# Mutating a nanobody against a nucleotidyltransferase domain-containing protein

Target, a nucleotidyltransferase domain-containing protein from Hyphomicrobiales, possibly a single domain of it: MIVTVAERKSEEAARRSAAVAAVVAELRDHARRLGGRYILHGSAARGAMRYDSDVDLVLDFPSAAEGEAWRFAEKACHRHRLPCDILPLAMTEGRFRARLEAEGVVLS

Starting nanobody, numbered sequentially like the target rather than by an antibody scheme: QVQLQESGGGLVQSGGSLRLSCAASRNISSFKYFGWYRQAPGNQRELVASINYKGKANYVDSVKGRFTISRDIAENTVYLQMNSLNPEDTAVYYCKGLTYEGNDADYYWGKGTQVTVSS

All structures and binding effects here are computed, so however believable they look, none is a measurement.

## Y33P

Q: What does Y33P, in the binder's CDR1, do to the starting design?

A: It is predicted to boost binding, and this becomes the working design. Proline keeps tyrosine's contacts with target W70, L87 and M91. Binder G102 gains a backbone hydrogen bond to target R71 and binder Y107 reaches target P88, while binder K96 leaves M91. A smaller residue may let the neighboring CDR3 settle better.

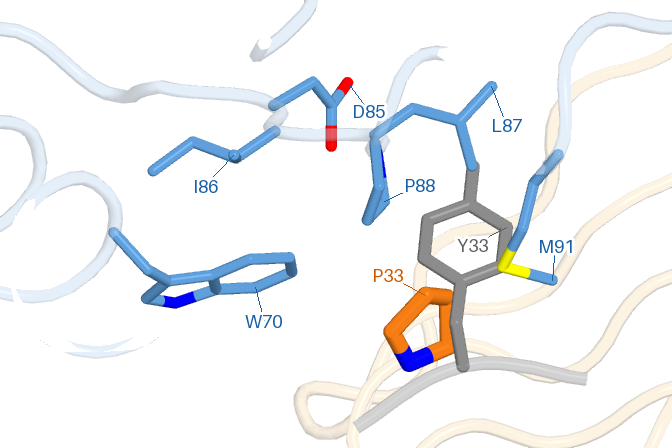
Y33P, with the old side chain gray, the new one orange, and target W70, L87, P88 and M91 among the blue residues. Only one of the repeated predictions is pictured each time, with dashes for its possible hydrogen bonds; the text goes by what most predictions agree on, which may be fewer bonds.

## D106N

Q: How does the design fare with D106N in CDR3?

A: It ranks higher, so the mutation is carried forward. Neither residue holds a lasting contact with the target, although binder K56 now rests against target D54 and binder K96 returns to M91. Removing a negative charge might suit the acidic surface that CDR3 faces, but no direct contact explains the gain.

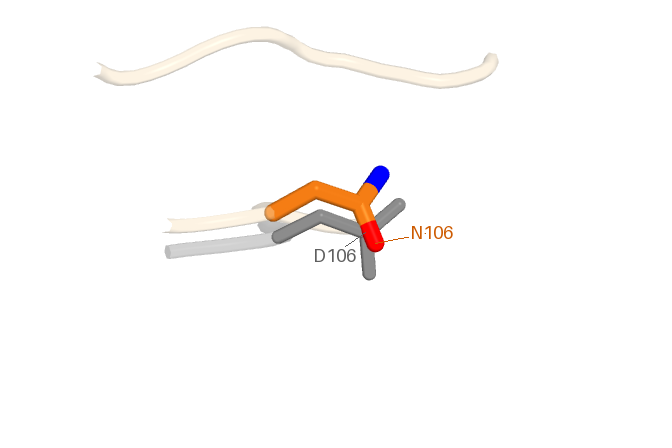
D106N, with no target residue near enough to be drawn.

## K54P

Q: What follows from K54P in CDR2?

A: This mutation is expected to hurt and is dropped. The lysine only grazes target C84, and proline makes no stable contact. The larger loss is next door, where binder Y53 gives up its packing against target W70 and E74 and its hydrogen bond to E74. Proline's constrained backbone probably shifts the loop that positions Y53.

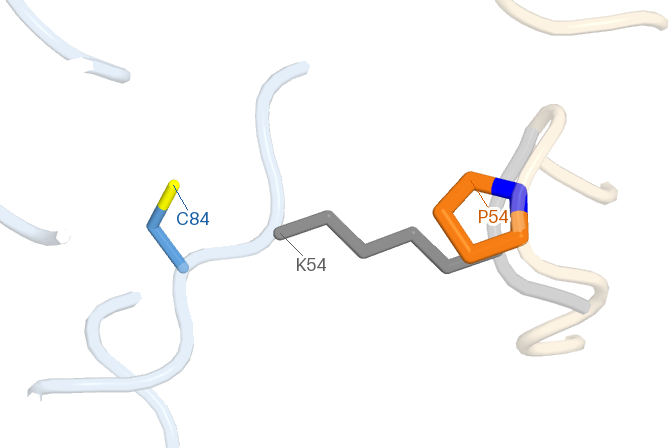
K54P beside target C84.

## P33T

Q: What happens when P33T replaces the CDR1 proline?

A: The design ranks higher and becomes the working design, now carrying T33 and N106. Threonine touches only target M91, giving up W70 and L87. Binder W109 gains contact with target E93, but binder N52 loses a hydrogen bond to target D85, and the K56 and K96 packing gained with D106N disappears. These contacts do not account for the improvement, though it fits a preference for compact residues here.

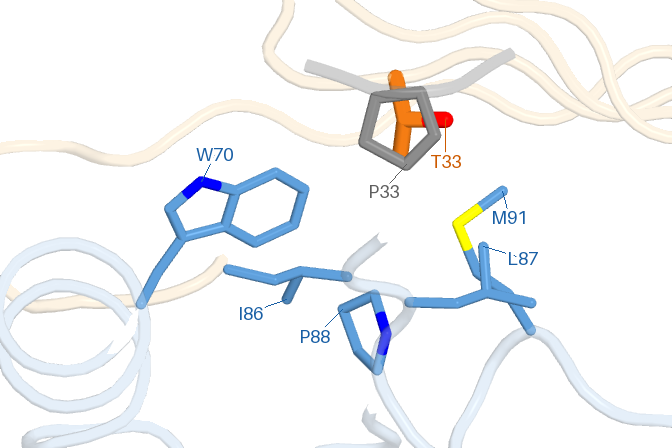
P33T near target W70, L87, P88 and M91.

## Y107T

Q: What is the effect of Y107T in CDR3?

A: It is predicted to diminish binding sharply, so tyrosine stays. Y107 hydrogen-bonds to target E66 and lies against P88, A90 and M91. Threonine also has a hydroxyl but is apparently too short to hold any of them. Binder G102 loses its bond to target R71 too, and new M91 contacts from binder K96 and L98 do not compensate.

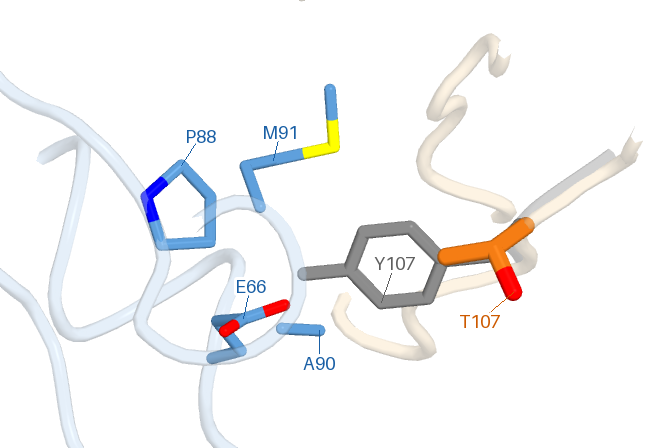
Y107T with target E66, P88, A90 and M91.

## D104V

Q: How does D104V, in CDR3, compare with the working design?

A: It ranks about level and is not adopted. Aspartate and valine both just brush target S63 and A64. With so little contact, exchanging a charge for a hydrophobic group seems to matter little.

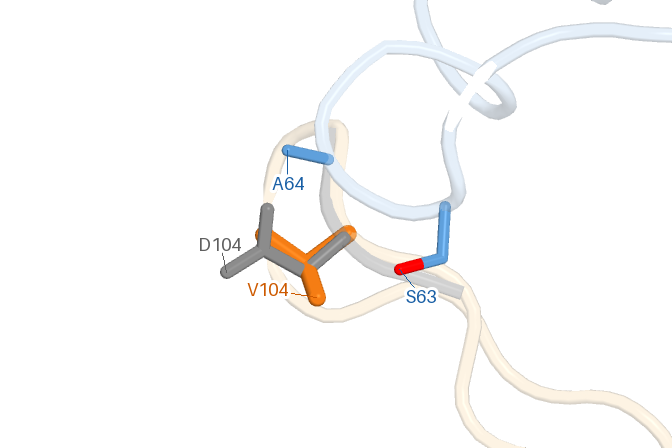
D104V next to target S63 and A64.

## D104Y

Q: What does an aromatic ring do at the same position, in D104Y?

A: Predicted binding is essentially unchanged, and aspartate remains. Tyrosine sits against target S63 and A64, which aspartate only skims. These small loop residues probably offer too little surface to reward a ring.

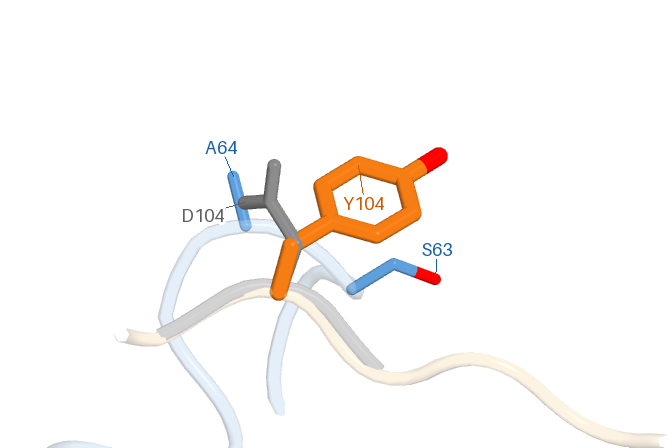
D104Y alongside target S63 and A64.

## T33H

Q: Where does T33H, in CDR1, place the design?

A: It ranks lower, so threonine is kept. Histidine retains target M91 and adds L87, and binder L98 also reaches M91, so extra contact is no guarantee of a better design. Tyrosine ranks below proline and histidine below threonine, suggesting that aromatic rings fit this space less comfortably than compact residues.

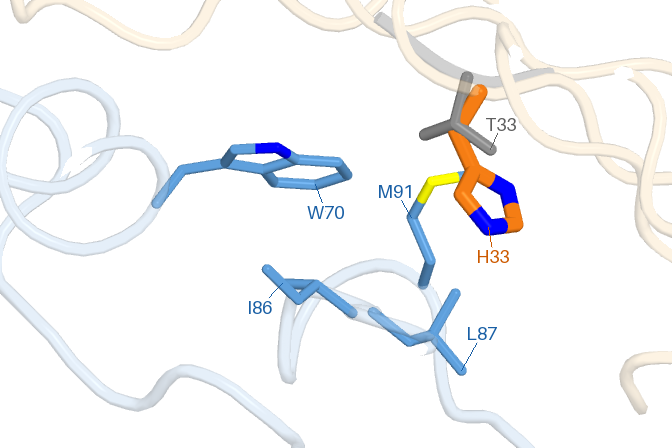
T33H with target W70, I86, L87 and M91.

## Y100S

Q: What comes of Y100S in CDR3?

A: It is expected to hurt badly and is discarded. Y100 lies against E66, G67 and W70 on a target helix and hydrogen-bonds to E66. Serine keeps none of this, and binder N103 loses its packing against target E68. Binder E46 and K96 pick up target G94 and M91, respectively, but the missing ring surface probably counts for more.

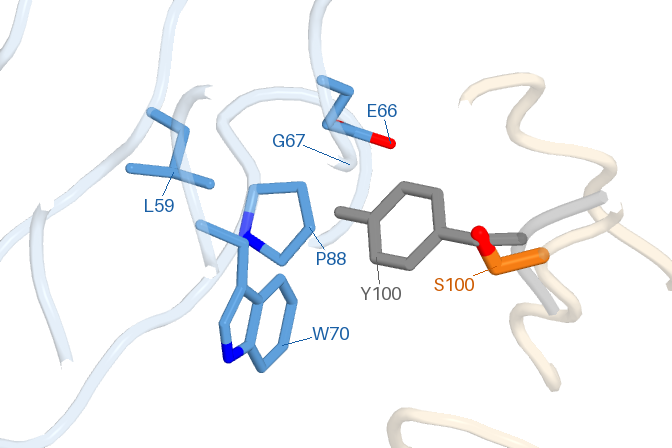
Y100S near target L59, E66, G67, W70 and P88.

## Y107W

Q: How does a different aromatic residue fare in CDR3, with Y107W?

A: The design ranks far lower, leaving the working design as it is. Tryptophan still covers target P88, A90 and M91, but the hydrogen bond to E66 is gone, and binder W109 loses target E93. Aromatic packing alone seems insufficient. The missing hydroxyl, the bulkier ring or both could be responsible.

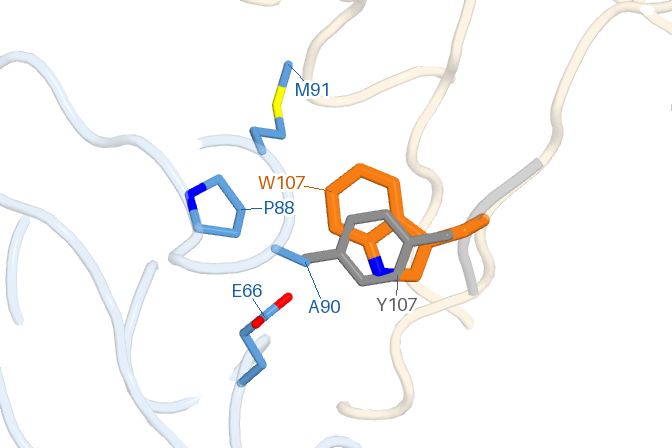
Y107W with target E66, P88, A90 and M91.

## Y107M

Q: What about a flexible hydrophobic side chain there, with Y107M?

A: A large drop in binding is predicted, and the mutation is set aside. Methionine keeps target A90 and M91 but loses P88 and the E66 hydrogen bond. Binder E46, V60 and K96 gain contacts with target G94, F96 and M91, respectively, without rescuing the design. Threonine, tryptophan and methionine all lose the E66 bond, suggesting that this site needs tyrosine's combination of ring and hydroxyl.

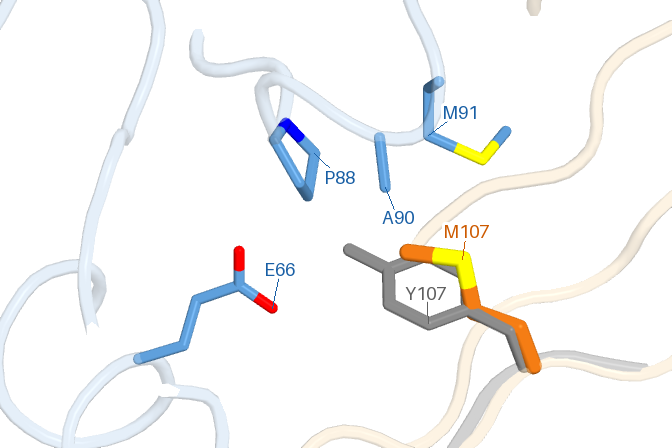
Y107M beside target E66, P88, A90 and M91.

## A105Q

Q: What does A105Q do in CDR3?

A: It is expected to hurt considerably, so alanine stays. A105 makes a backbone-to-backbone hydrogen bond with target S63 and rests against E66. Glutamine touches and hydrogen-bonds to both, but that backbone pairing is lost. So are binder G102's bond to target R71 and binder N103's bonds to the backbone of target G67 and E68. The longer side chain probably displaces a closely fitted loop.

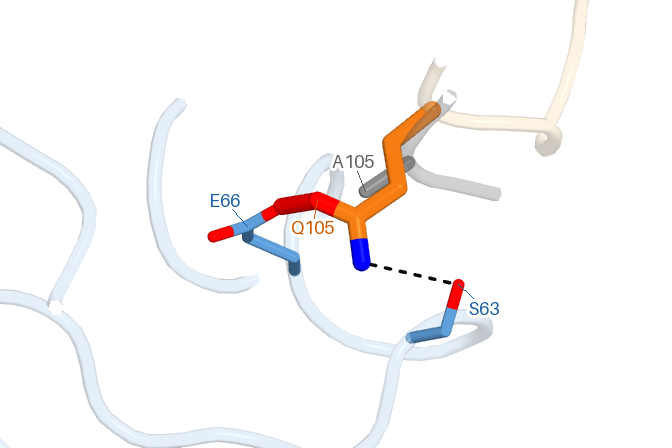
A105Q with target S63 and E66.

## G102L

Q: How does the design respond to G102L in CDR3?

A: Its rank hardly moves, and glycine is retained. Glycine's backbone hydrogen-bonds to target R71, whereas leucine only grazes that residue. The bond therefore looks dispensable, and there seems to be room for a side chain but little for it to grip.

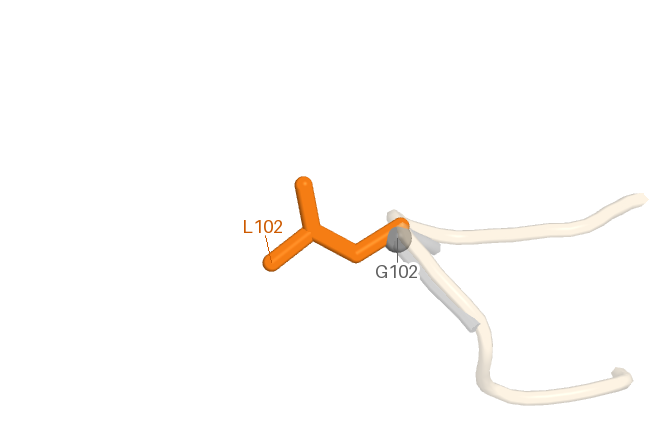
G102L, with no target residue close enough to appear.

## Y100N

Q: What results from placing an amide in CDR3 with Y100N?

A: Binding is predicted to diminish greatly, and the mutation is not kept. Asparagine loses tyrosine's hydrogen bond and packing with target E66 and only skims G67 and W70. Binder K96 regains target M91, to no avail. Like serine, this small polar residue apparently cannot cover the helix surface.

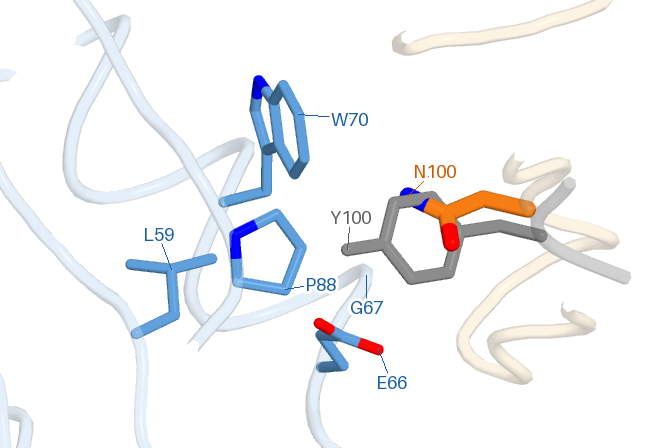
Y100N near target L59, E66, G67, W70 and P88.

## A105Y

Q: How does A105Y, in CDR3, measure up against the working design?

A: It ranks much lower and is dropped. The new tyrosine lies against target G67 and W70, giving up alanine's backbone bond to S63 and its contact with E66. Meanwhile binder Y100 loses E66, including the hydrogen bond, and W70. The added ring seems to compete for Y100's site, and as with glutamine, a larger residue disturbs its neighbors.

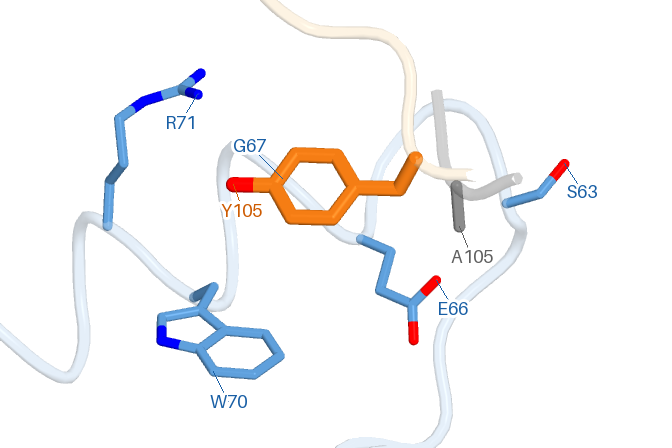
A105Y with target S63, E66, G67, W70 and R71.

## Y100F

Q: What happens when Y100F removes a hydroxyl from CDR3?

A: Little change in binding is expected, and the working design keeps tyrosine. Phenylalanine loses the hydrogen bond to target E66 but preserves the packing against E66, G67 and W70. Set beside serine and asparagine, this points to the ring as the important part of Y100.

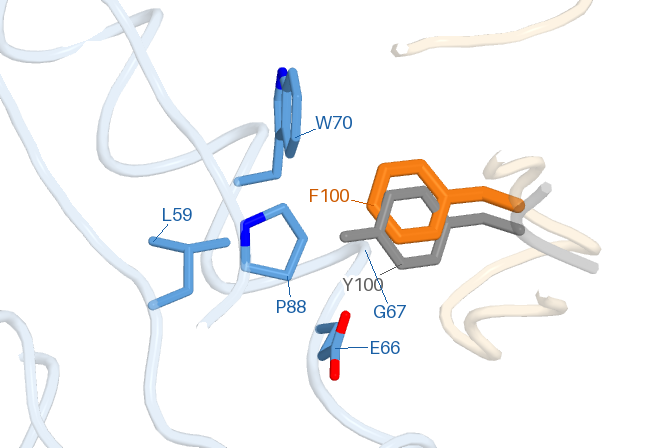
Y100F near target L59, E66, G67, W70 and P88.

## D104G

Q: What is the effect of removing a CDR3 side chain with D104G?

A: The design ranks about the same, so aspartate stays. Glycine, like aspartate, makes only glancing contact with target S63 and A64. Since valine and tyrosine also make little difference, this side chain appears to contribute little.

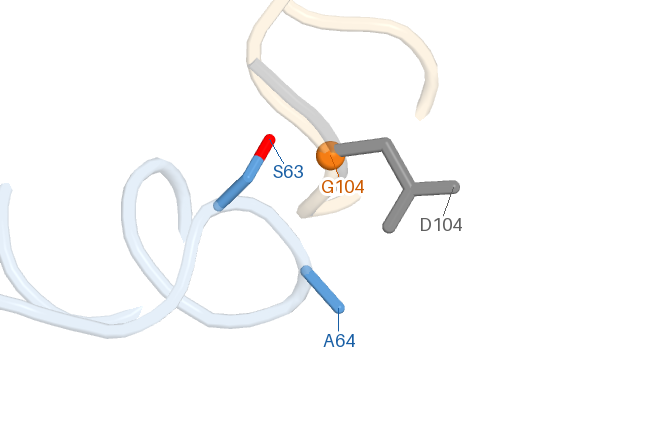
D104G beside target S63 and A64.

## The final design

The best design differs from the start by Y33T, reached through proline, and D106N. It ranks far higher than the starting nanobody, and its interface is predicted with confidence.

Final sequence: QVQLQESGGGLVQSGGSLRLSCAASRNISSFKTFGWYRQAPGNQRELVASINYKGKANYVDSVKGRFTISRDIAENTVYLQMNSLNPEDTAVYYCKGLTYEGNDANYYWGKGTQVTVSS

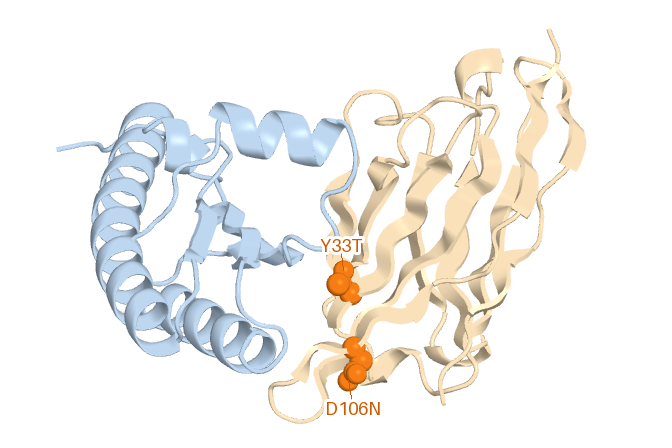
The whole final complex, with the target pale blue, the binder pale orange and the side chains that differ from the start as orange spheres.

## What this target wants from a binder

The predictions favor a closely fitted CDR3. Binder position 100 needs an aromatic ring, tyrosine or phenylalanine, against target E66, G67 and W70. Position 107 favors tyrosine, which covers target P88, A90 and M91 while bonding to E66. Position 105 favors a small alanine, whose backbone pairs with target S63.

Threonine is the best residue tried at binder position 33, and asparagine is preferred to aspartate at 106. Position 104 tolerates varied side chains and 102 accepts leucine, with no predicted gain at either.

Other modelled contacts involve residues that are never mutated, so their importance is untested. Binder Y53 meets target W70 and E74, binder N103 bonds to target G67, E68 and R71, and binder K56 forms salt bridges with target D54 and D85. In the framework, Y37 holds target M91, while R45, E46 and D61 pair with target E93, R95 and R99, respectively.

The predictions argue against aromatic bulk at binder position 33, proline at 54, small polar residues at 100, large residues at 105, and threonine, tryptophan or methionine at 107. They favor preserving the fit of the loops over adding contacts that displace neighbors.